Designing a nanobody against a DUF4258 protein

The surface this nanobody covers is a set of strands, bordered by a helix and loops, on a DUF4258 domain-containing protein from Streptosporangiales. It mixes hydrophobic side chains with histidines and arginines.

The target's sequence: MSKPYPIVELPLDWDEANLDHAQRHGVTRDEIEQVVRNEPDVQQSRNRDGEAIPDHYLLVGSTDEGRRVTVVVLYPVTKLRDWGEYELEIARPITAYDTPKGRR

The starting nanobody: EVQLVESGGGVVQPGGSLRLSCAASGFTLSDYDMYWYRQAAGIERELIAAIFSPGTTYYVDSVKGRFTISRDNSENTMYLQMNSLRAEDTGLYYCARVDDPGPVIGDEEYIDSWGQGTLVTVSS

Here is the predicted structure of the unmutated complex.
């Protein structure tokens, strides 16, 4: 039985509040964006009873050079783009780290 | 130099209210997922509420609708407003910082800093 899950795509929601913090473990913004582009495994966070946590996801994948990385995002974040009528649902990176061995 | 200091615990009658505080130092609180845990006597400590870095919240069923987690970024302080308190809410309440969130929210493996706890006693 397949699980429904979103397809997270670029662009990501970056601003001064998350830029430095999301890179604090040495995974750069460019590497985070590569993971998103490289069709990561998308896992929704769950509580101990197995219930899904709203809007909280892990993206588990690889950089272009093969580095295994987990990116933690809030998704979706709704952004108004331009002074028009665009609504854009994008992911907001919280942190990223090397994927621990034993996790897919 | 990361420190978390809980306060606001005390003795209250059933149906009463308390507000707990978690003062953070050595880091910017809003950069991290932050949790409240509760530990009753003889039971393992368990997650009851979370505020994620972007500001969204999560509650376990036993406190949903009665407890509200919040934060004041100018004071670098997280709060837990507890209303309609019951005898089973008695316990030590801890705040905790999450460094690398894993797929299961509430696993203590992902907690990198704990406060020392503040005692809440709900007694008639």
């Amino acid at each position: 039985m397949s699980k429904p899950y979103p397809i997270v795509e670029l662009p990501l929601d970056w601003d001064e509040a998350n830029l430095d913090h999301a890179q604090r473990h040495g995974v750069t913004r460019d590497e985070i964006e590569q993971v998103v582009r490289n069709e990561p495994d998308v896992q929704q966070s769950r509580n101990r009873d197995g219930e899904a946590i709203p809007d909280h996801y892990l993206l588990v994948g690889s950089t272009d050079e093969g580095r295994r990385v987990t990116v933690v995002v809030l998704y979706p974040v709704t952004k108004l783009r331009d002074w028009g009528e665009y609504e854009l649902e994008i992911a907001r990176p919280i942190t990223a780290y090397d994927t621990p061995k034993g996790r897919r | 130099e990361v420190q978390l200091v809980e306060s606001g615990g005390g003795v209250v009658q059933p149906g009463g209210s308390l507000r707990l505080s978690c003062a953070a130092s050595g880091f910017t609180l809003s950069d991290y997922d932050m949790y409240w845990y509760r530990q009753a006597a003889g039971i393992e400590r368990e997650l009851i509420a979370a505020i994620f870095s972007p500001g969204t919240t999560y509650y376990v069923d036993s406190v949903k609708g009665r407890f509200t987690i919040s934060r004041d970024n100018s004071e670098n302080t997280m709060y837990l407003q507890m209303n309609s308190l019951r005898a089973e809410d008695t316990g030590l309440y801890y705040c905790a910082r999450v460094d690398d969130p894993g797929p299961v929210i509430g696993d203590e493996e992902y907690i990198d800093s704990w406060g020392q706890g503040t005692l809440v006693t709900v007694s008639s």

Numbering runs sequentially along each chain, with no antibody scheme. However plausible they look, the structures and binding effects here are all computed, not measured. Each variant is built on and compared with the template, the best design so far, which changes only when a variant beats it.

Does P to E at position 103, in the binder's CDR3, favour binding or disfavour it? Disfavours it, by prediction. The proline rests against target L58 and R103 and shares a backbone hydrogen bond with target R46. The glutamate variant cannot be placed reliably, so its contacts are unknown.

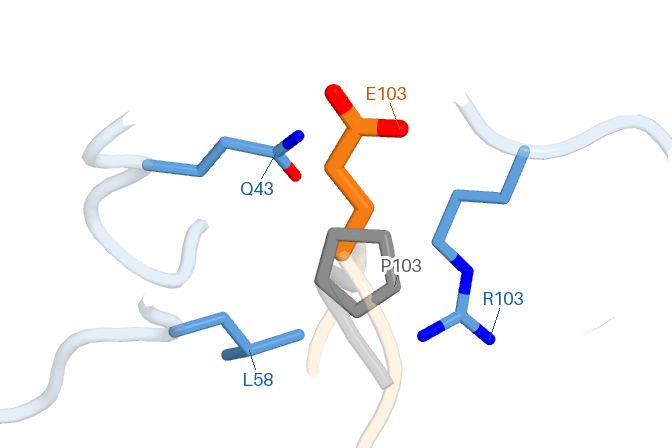
P to E at position 103, overlaid on the template's pose, with the old side chain gray, the new one orange and target Q43, L58 and R103 blue. Here and below, any dashes link polar atoms that lie close in one sampled model; only those that persist from model to model count as bonds in the text.

True or false: P to G at position 103 would boost affinity? False; predicted affinity falls sharply, and no dependable pose emerges. Glycine removes the ring that meets target L58 and may loosen the backbone that bonds to target R46.

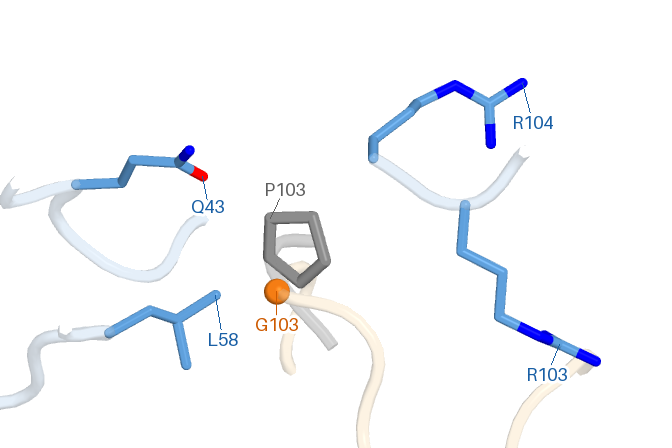
P to G at position 103, with target Q43, L58, R103 and R104.

Which direction does binding move with G to D at position 102, also in CDR3? Steeply downward, in the model. The glycine only grazes target S45, L58 and Y97. The variant's placement is uncertain, but perhaps the loop needs glycine's backbone freedom or has no room for a charged group.

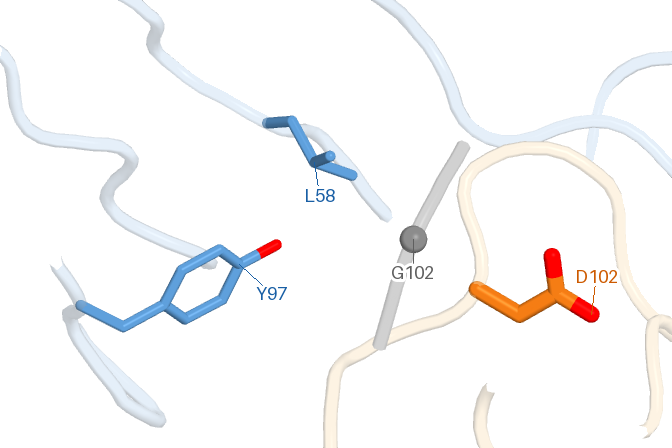
G to D at position 102, overlaid on the template's pose, with target L58 and Y97.

Does T to V at position 56 in CDR2, together with D to E at position 100 in CDR3, favour binding or disfavour it? Favours it, the prediction says, and both substitutions enter the template. Valine, like threonine, just brushes target L74. Glutamate still lies against target H25 and Y97, but loses aspartate's hydrogen bond to H25. These contacts do not explain the gain, and neither substitution can be credited alone.

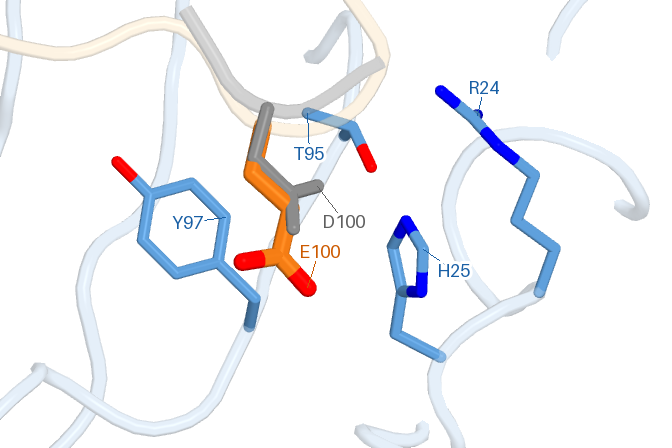
D to E at position 100, with target R24, H25, T95 and Y97.

True or false: P to Y at position 101 with P to G at position 103 would raise affinity? False; computed affinity drops far. In the template, these CDR3 prolines touch target V72 and L58 and make backbone hydrogen bonds to target Y97 and R46, respectively. The variant has no trustworthy pose. Glycine at 103 is costly by itself, so tyrosine's share is unclear.

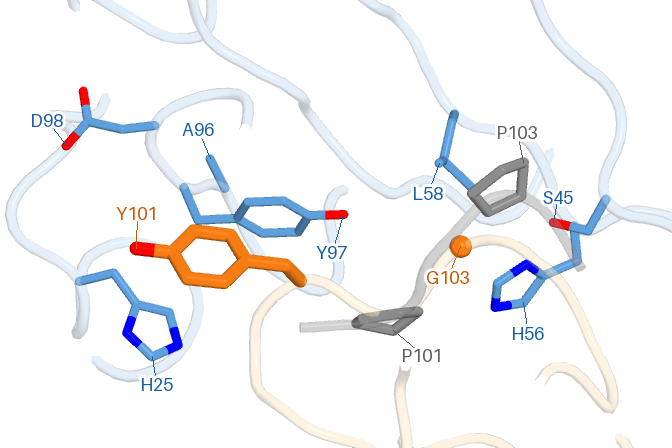
P to Y at position 101 and P to G at position 103, overlaid on the template's pose, near target H56, L58 and Y97.

Which way does binding move when P to Y at position 101 comes with D to E at position 107? Far downward, as modelled. Tyrosine keeps the contact with target V72 and the backbone bond to Y97, and also reaches target H56 and T95. CDR3 position 107 skims target R48 either way. Elsewhere, binder D33 loses its hydrogen bond to target H56, while binder E100 and P103 lose their packing against target H25 and L58. The bulky ring may be displacing other parts of the interface.

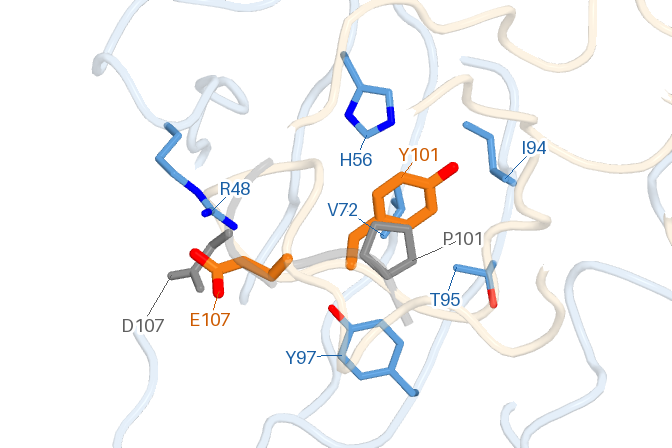
P to Y at position 101 and D to E at position 107, near target R48, H56, V72, T95 and Y97.

Does D to W at position 33 in CDR1, with F to H at position 52 in CDR2, help binding or hurt it? It greatly hurts predicted binding and leaves the pose unresolved. The aspartate hydrogen-bonds to target H56, and the phenylalanine nestles against target I53, H56 and L74. Tryptophan's bulk, histidine's polarity or both could be responsible.

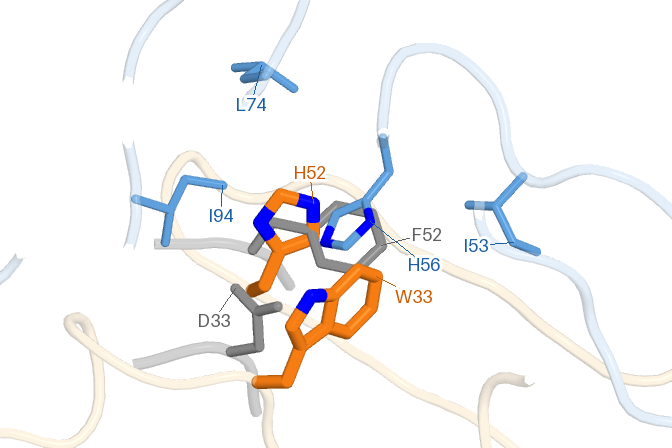
D to W at position 33 and F to H at position 52, with target I53, H56, L74 and I94.

True or false: E to K at position 100 would boost affinity? True; predicted affinity goes up, and lysine joins the template. Both side chains lie against target H25 and Y97, so the contacts give no clear reason. Evidently this position needs no negative charge, and lysine's longer hydrocarbon stem may suit the two rings.

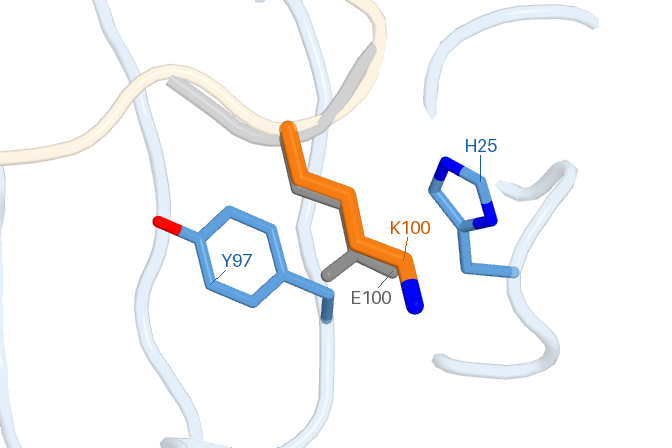
E to K at position 100, with target H25 and Y97.

Which direction does binding move with D to F at position 31, in CDR1? Nowhere much; the prediction stays about flat, and the template keeps aspartate. Either residue leans on target H21 and hydrogen-bonds to it through the backbone, which may explain why the side chain matters little.

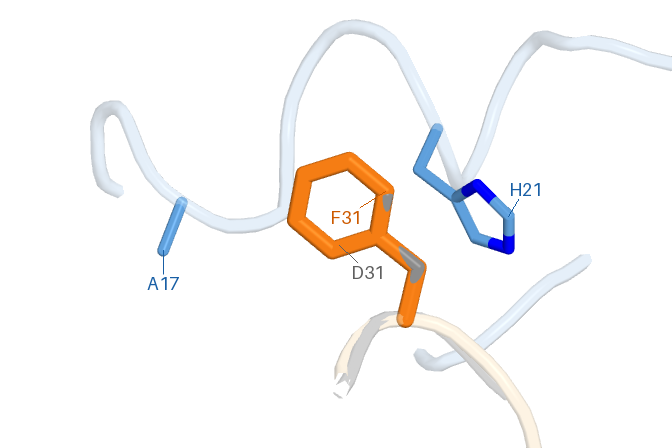
D to F at position 31, with target A17 and H21.

Does D to E at position 99 with P to F at position 101, both in CDR3, favour binding or disfavour it? Strongly disfavours it in the model, which finds no reliable pose. Binder D99 makes a salt bridge and a backbone hydrogen bond with target R24, plus a hydrogen bond to target H25. A longer acid might upset that network, or phenylalanine might crowd the spot where proline meets target V72.

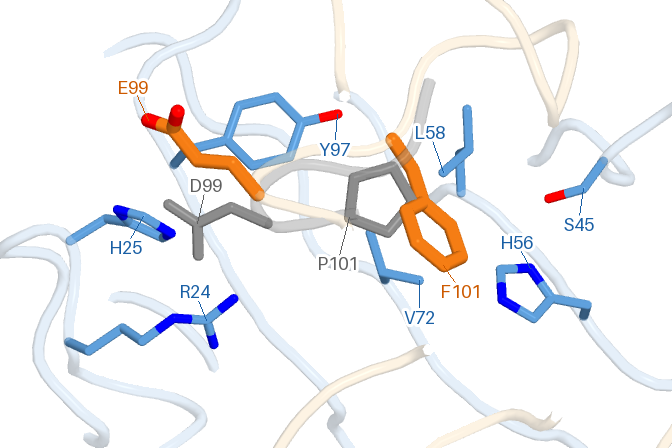
D to E at position 99 and P to F at position 101, near target R24, H25, V72 and Y97.

True or false: F to N at position 52 would strengthen binding? False; expected affinity goes down. Asparagine still meets target H56 but gives up I53 and L74, suggesting that this patch prefers a large nonpolar ring. Binder P54 also trades target R92 for I94, and binder I105 picks up target N47, without making up the loss.

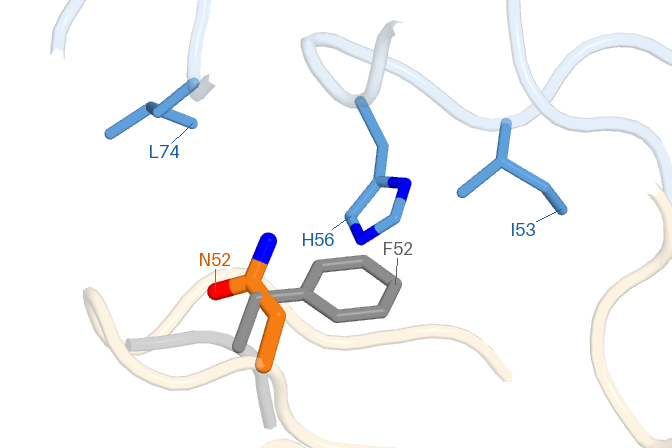
F to N at position 52, with target I53, H56 and L74.

Where does binding go with P to S at position 54 in CDR2 and K to D at position 100? Sharply downward, by prediction. Serine retains proline's contact with target L74 but loses R92. Aspartate stays against target H25 and Y97, and adds a salt bridge to target R24 and hydrogen bonds to H25 and T95. Extra polar contacts thus guarantee nothing: they may not repay the cost of shedding water, or losing the proline may outweigh them.

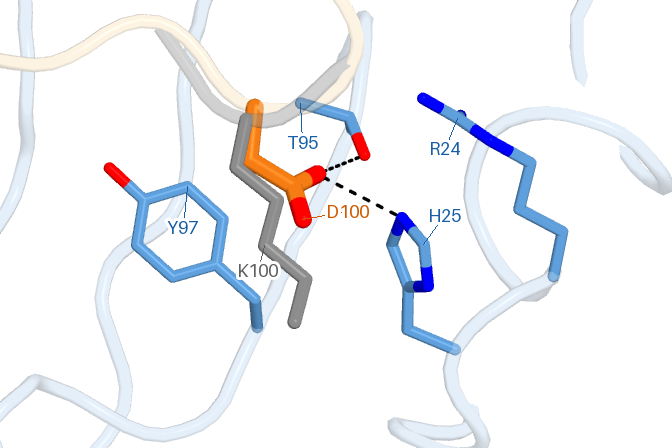
K to D at position 100, with target R24, H25, T95 and Y97.

Does K to F at position 100 favour binding or disfavour it? Heavily disfavours it, as computed. An aromatic ring might seem a natural partner for lysine's neighbours, target H25 and Y97, yet the variant cannot be positioned with confidence. The site may need a slender, flexible chain.

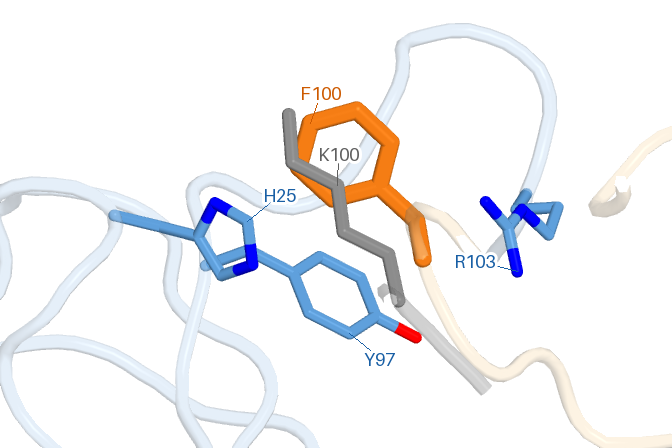
K to F at position 100, with target H25, Y97 and R103.

True or false: I to E at position 105, in CDR3, would boost affinity? False; modelled affinity plunges. Glutamate preserves the backbone bond to target R46 and the contact with I53, but leans on R46 in place of S45, while binder P101 gains target H56. With so much retained, the likely cost is placing a charge against the target's hydrophobic I53.

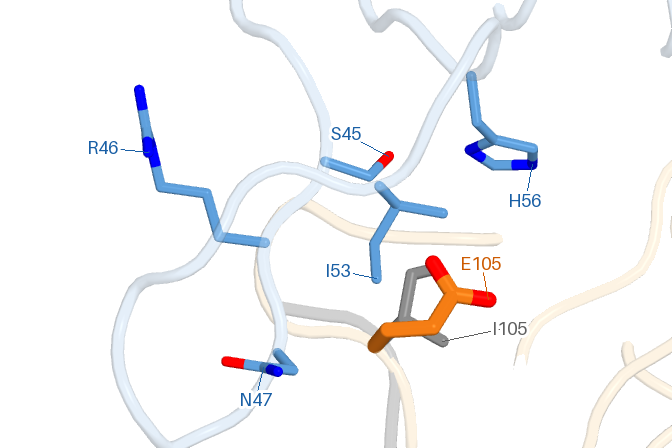
I to E at position 105, with target S45, R46, N47, I53 and H56.

Which direction does binding move with P to A at position 103 and Y to F at position 110, both in CDR3? Downward, the prediction says. Alanine keeps the backbone bond to target R46 but loses L58, while phenylalanine settles against target R103, which tyrosine hardly reaches. The other substitutions at 103 point to the missing proline as the cause, though this pair cannot establish that.

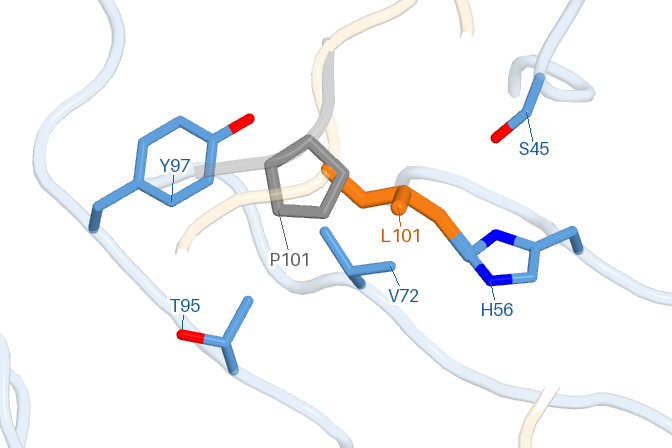
P to L at position 101, with target S45, H56, V72, T95 and Y97.

And does P to L at position 101, which comes just before that pair and uses the same template, favour binding or disfavour it? Strongly disfavours it, by prediction, with no dependable pose. Proline sits against target V72 and bonds through its backbone to target Y97. Leucine is also nonpolar, so proline's compact, rigid shape is probably what matters.

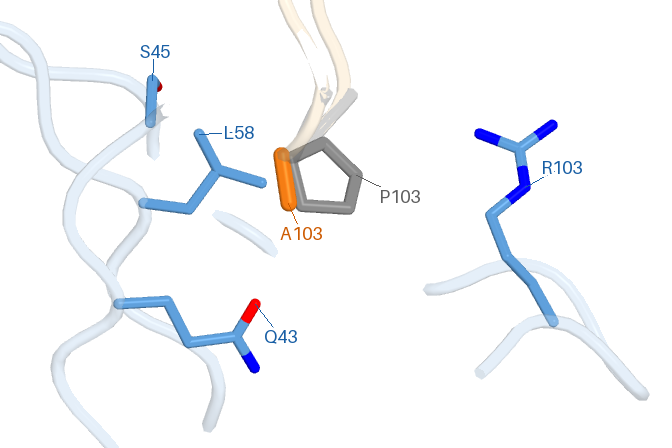
P to A at position 103, with target Q43, S45, L58 and R103.

The best design overall carries T to V at position 56 and D to K at position 100. It is predicted to bind far better than the start, with moderate confidence in its modelled interface.

Its sequence: EVQLVESGGGVVQPGGSLRLSCAASGFTLSDYDMYWYRQAAGIERELIAAIFSPGVTYYVDSVKGRFTISRDNSENTMYLQMNSLRAEDTGLYYCARVDKPGPVIGDEEYIDSWGQGTLVTVSS

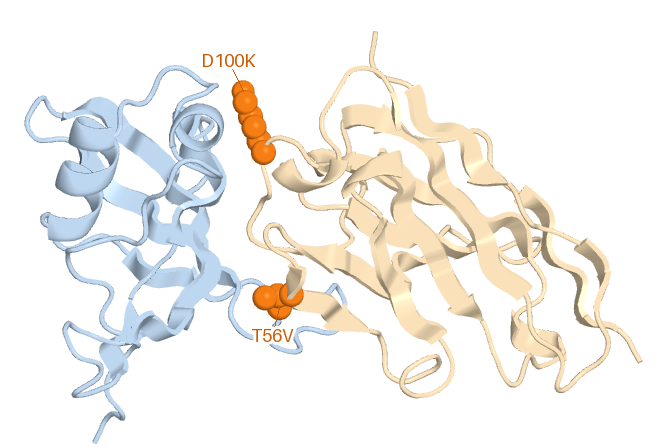
The whole final complex, with the target pale blue, the binder pale orange and the side chains that differ from the start as orange spheres.

What, then, does this target want? In the binder's CDR3, the predictions favour a long, flexible lysine at 100 against target H25 and Y97, then P101, G102 and P103, with the prolines meeting target V72 and L58. They favour hydrophobic side chains at binder positions 52 and 105, both against target I53. Binder D33, P54, V56 and D99 belong to the favoured design too, though none is tested alone, while position 31 accepts aspartate or phenylalanine. The predictions argue against replacing the CDR3 prolines or the glycine between them, putting phenylalanine at 100, or bringing polar side chains to 52 or 105.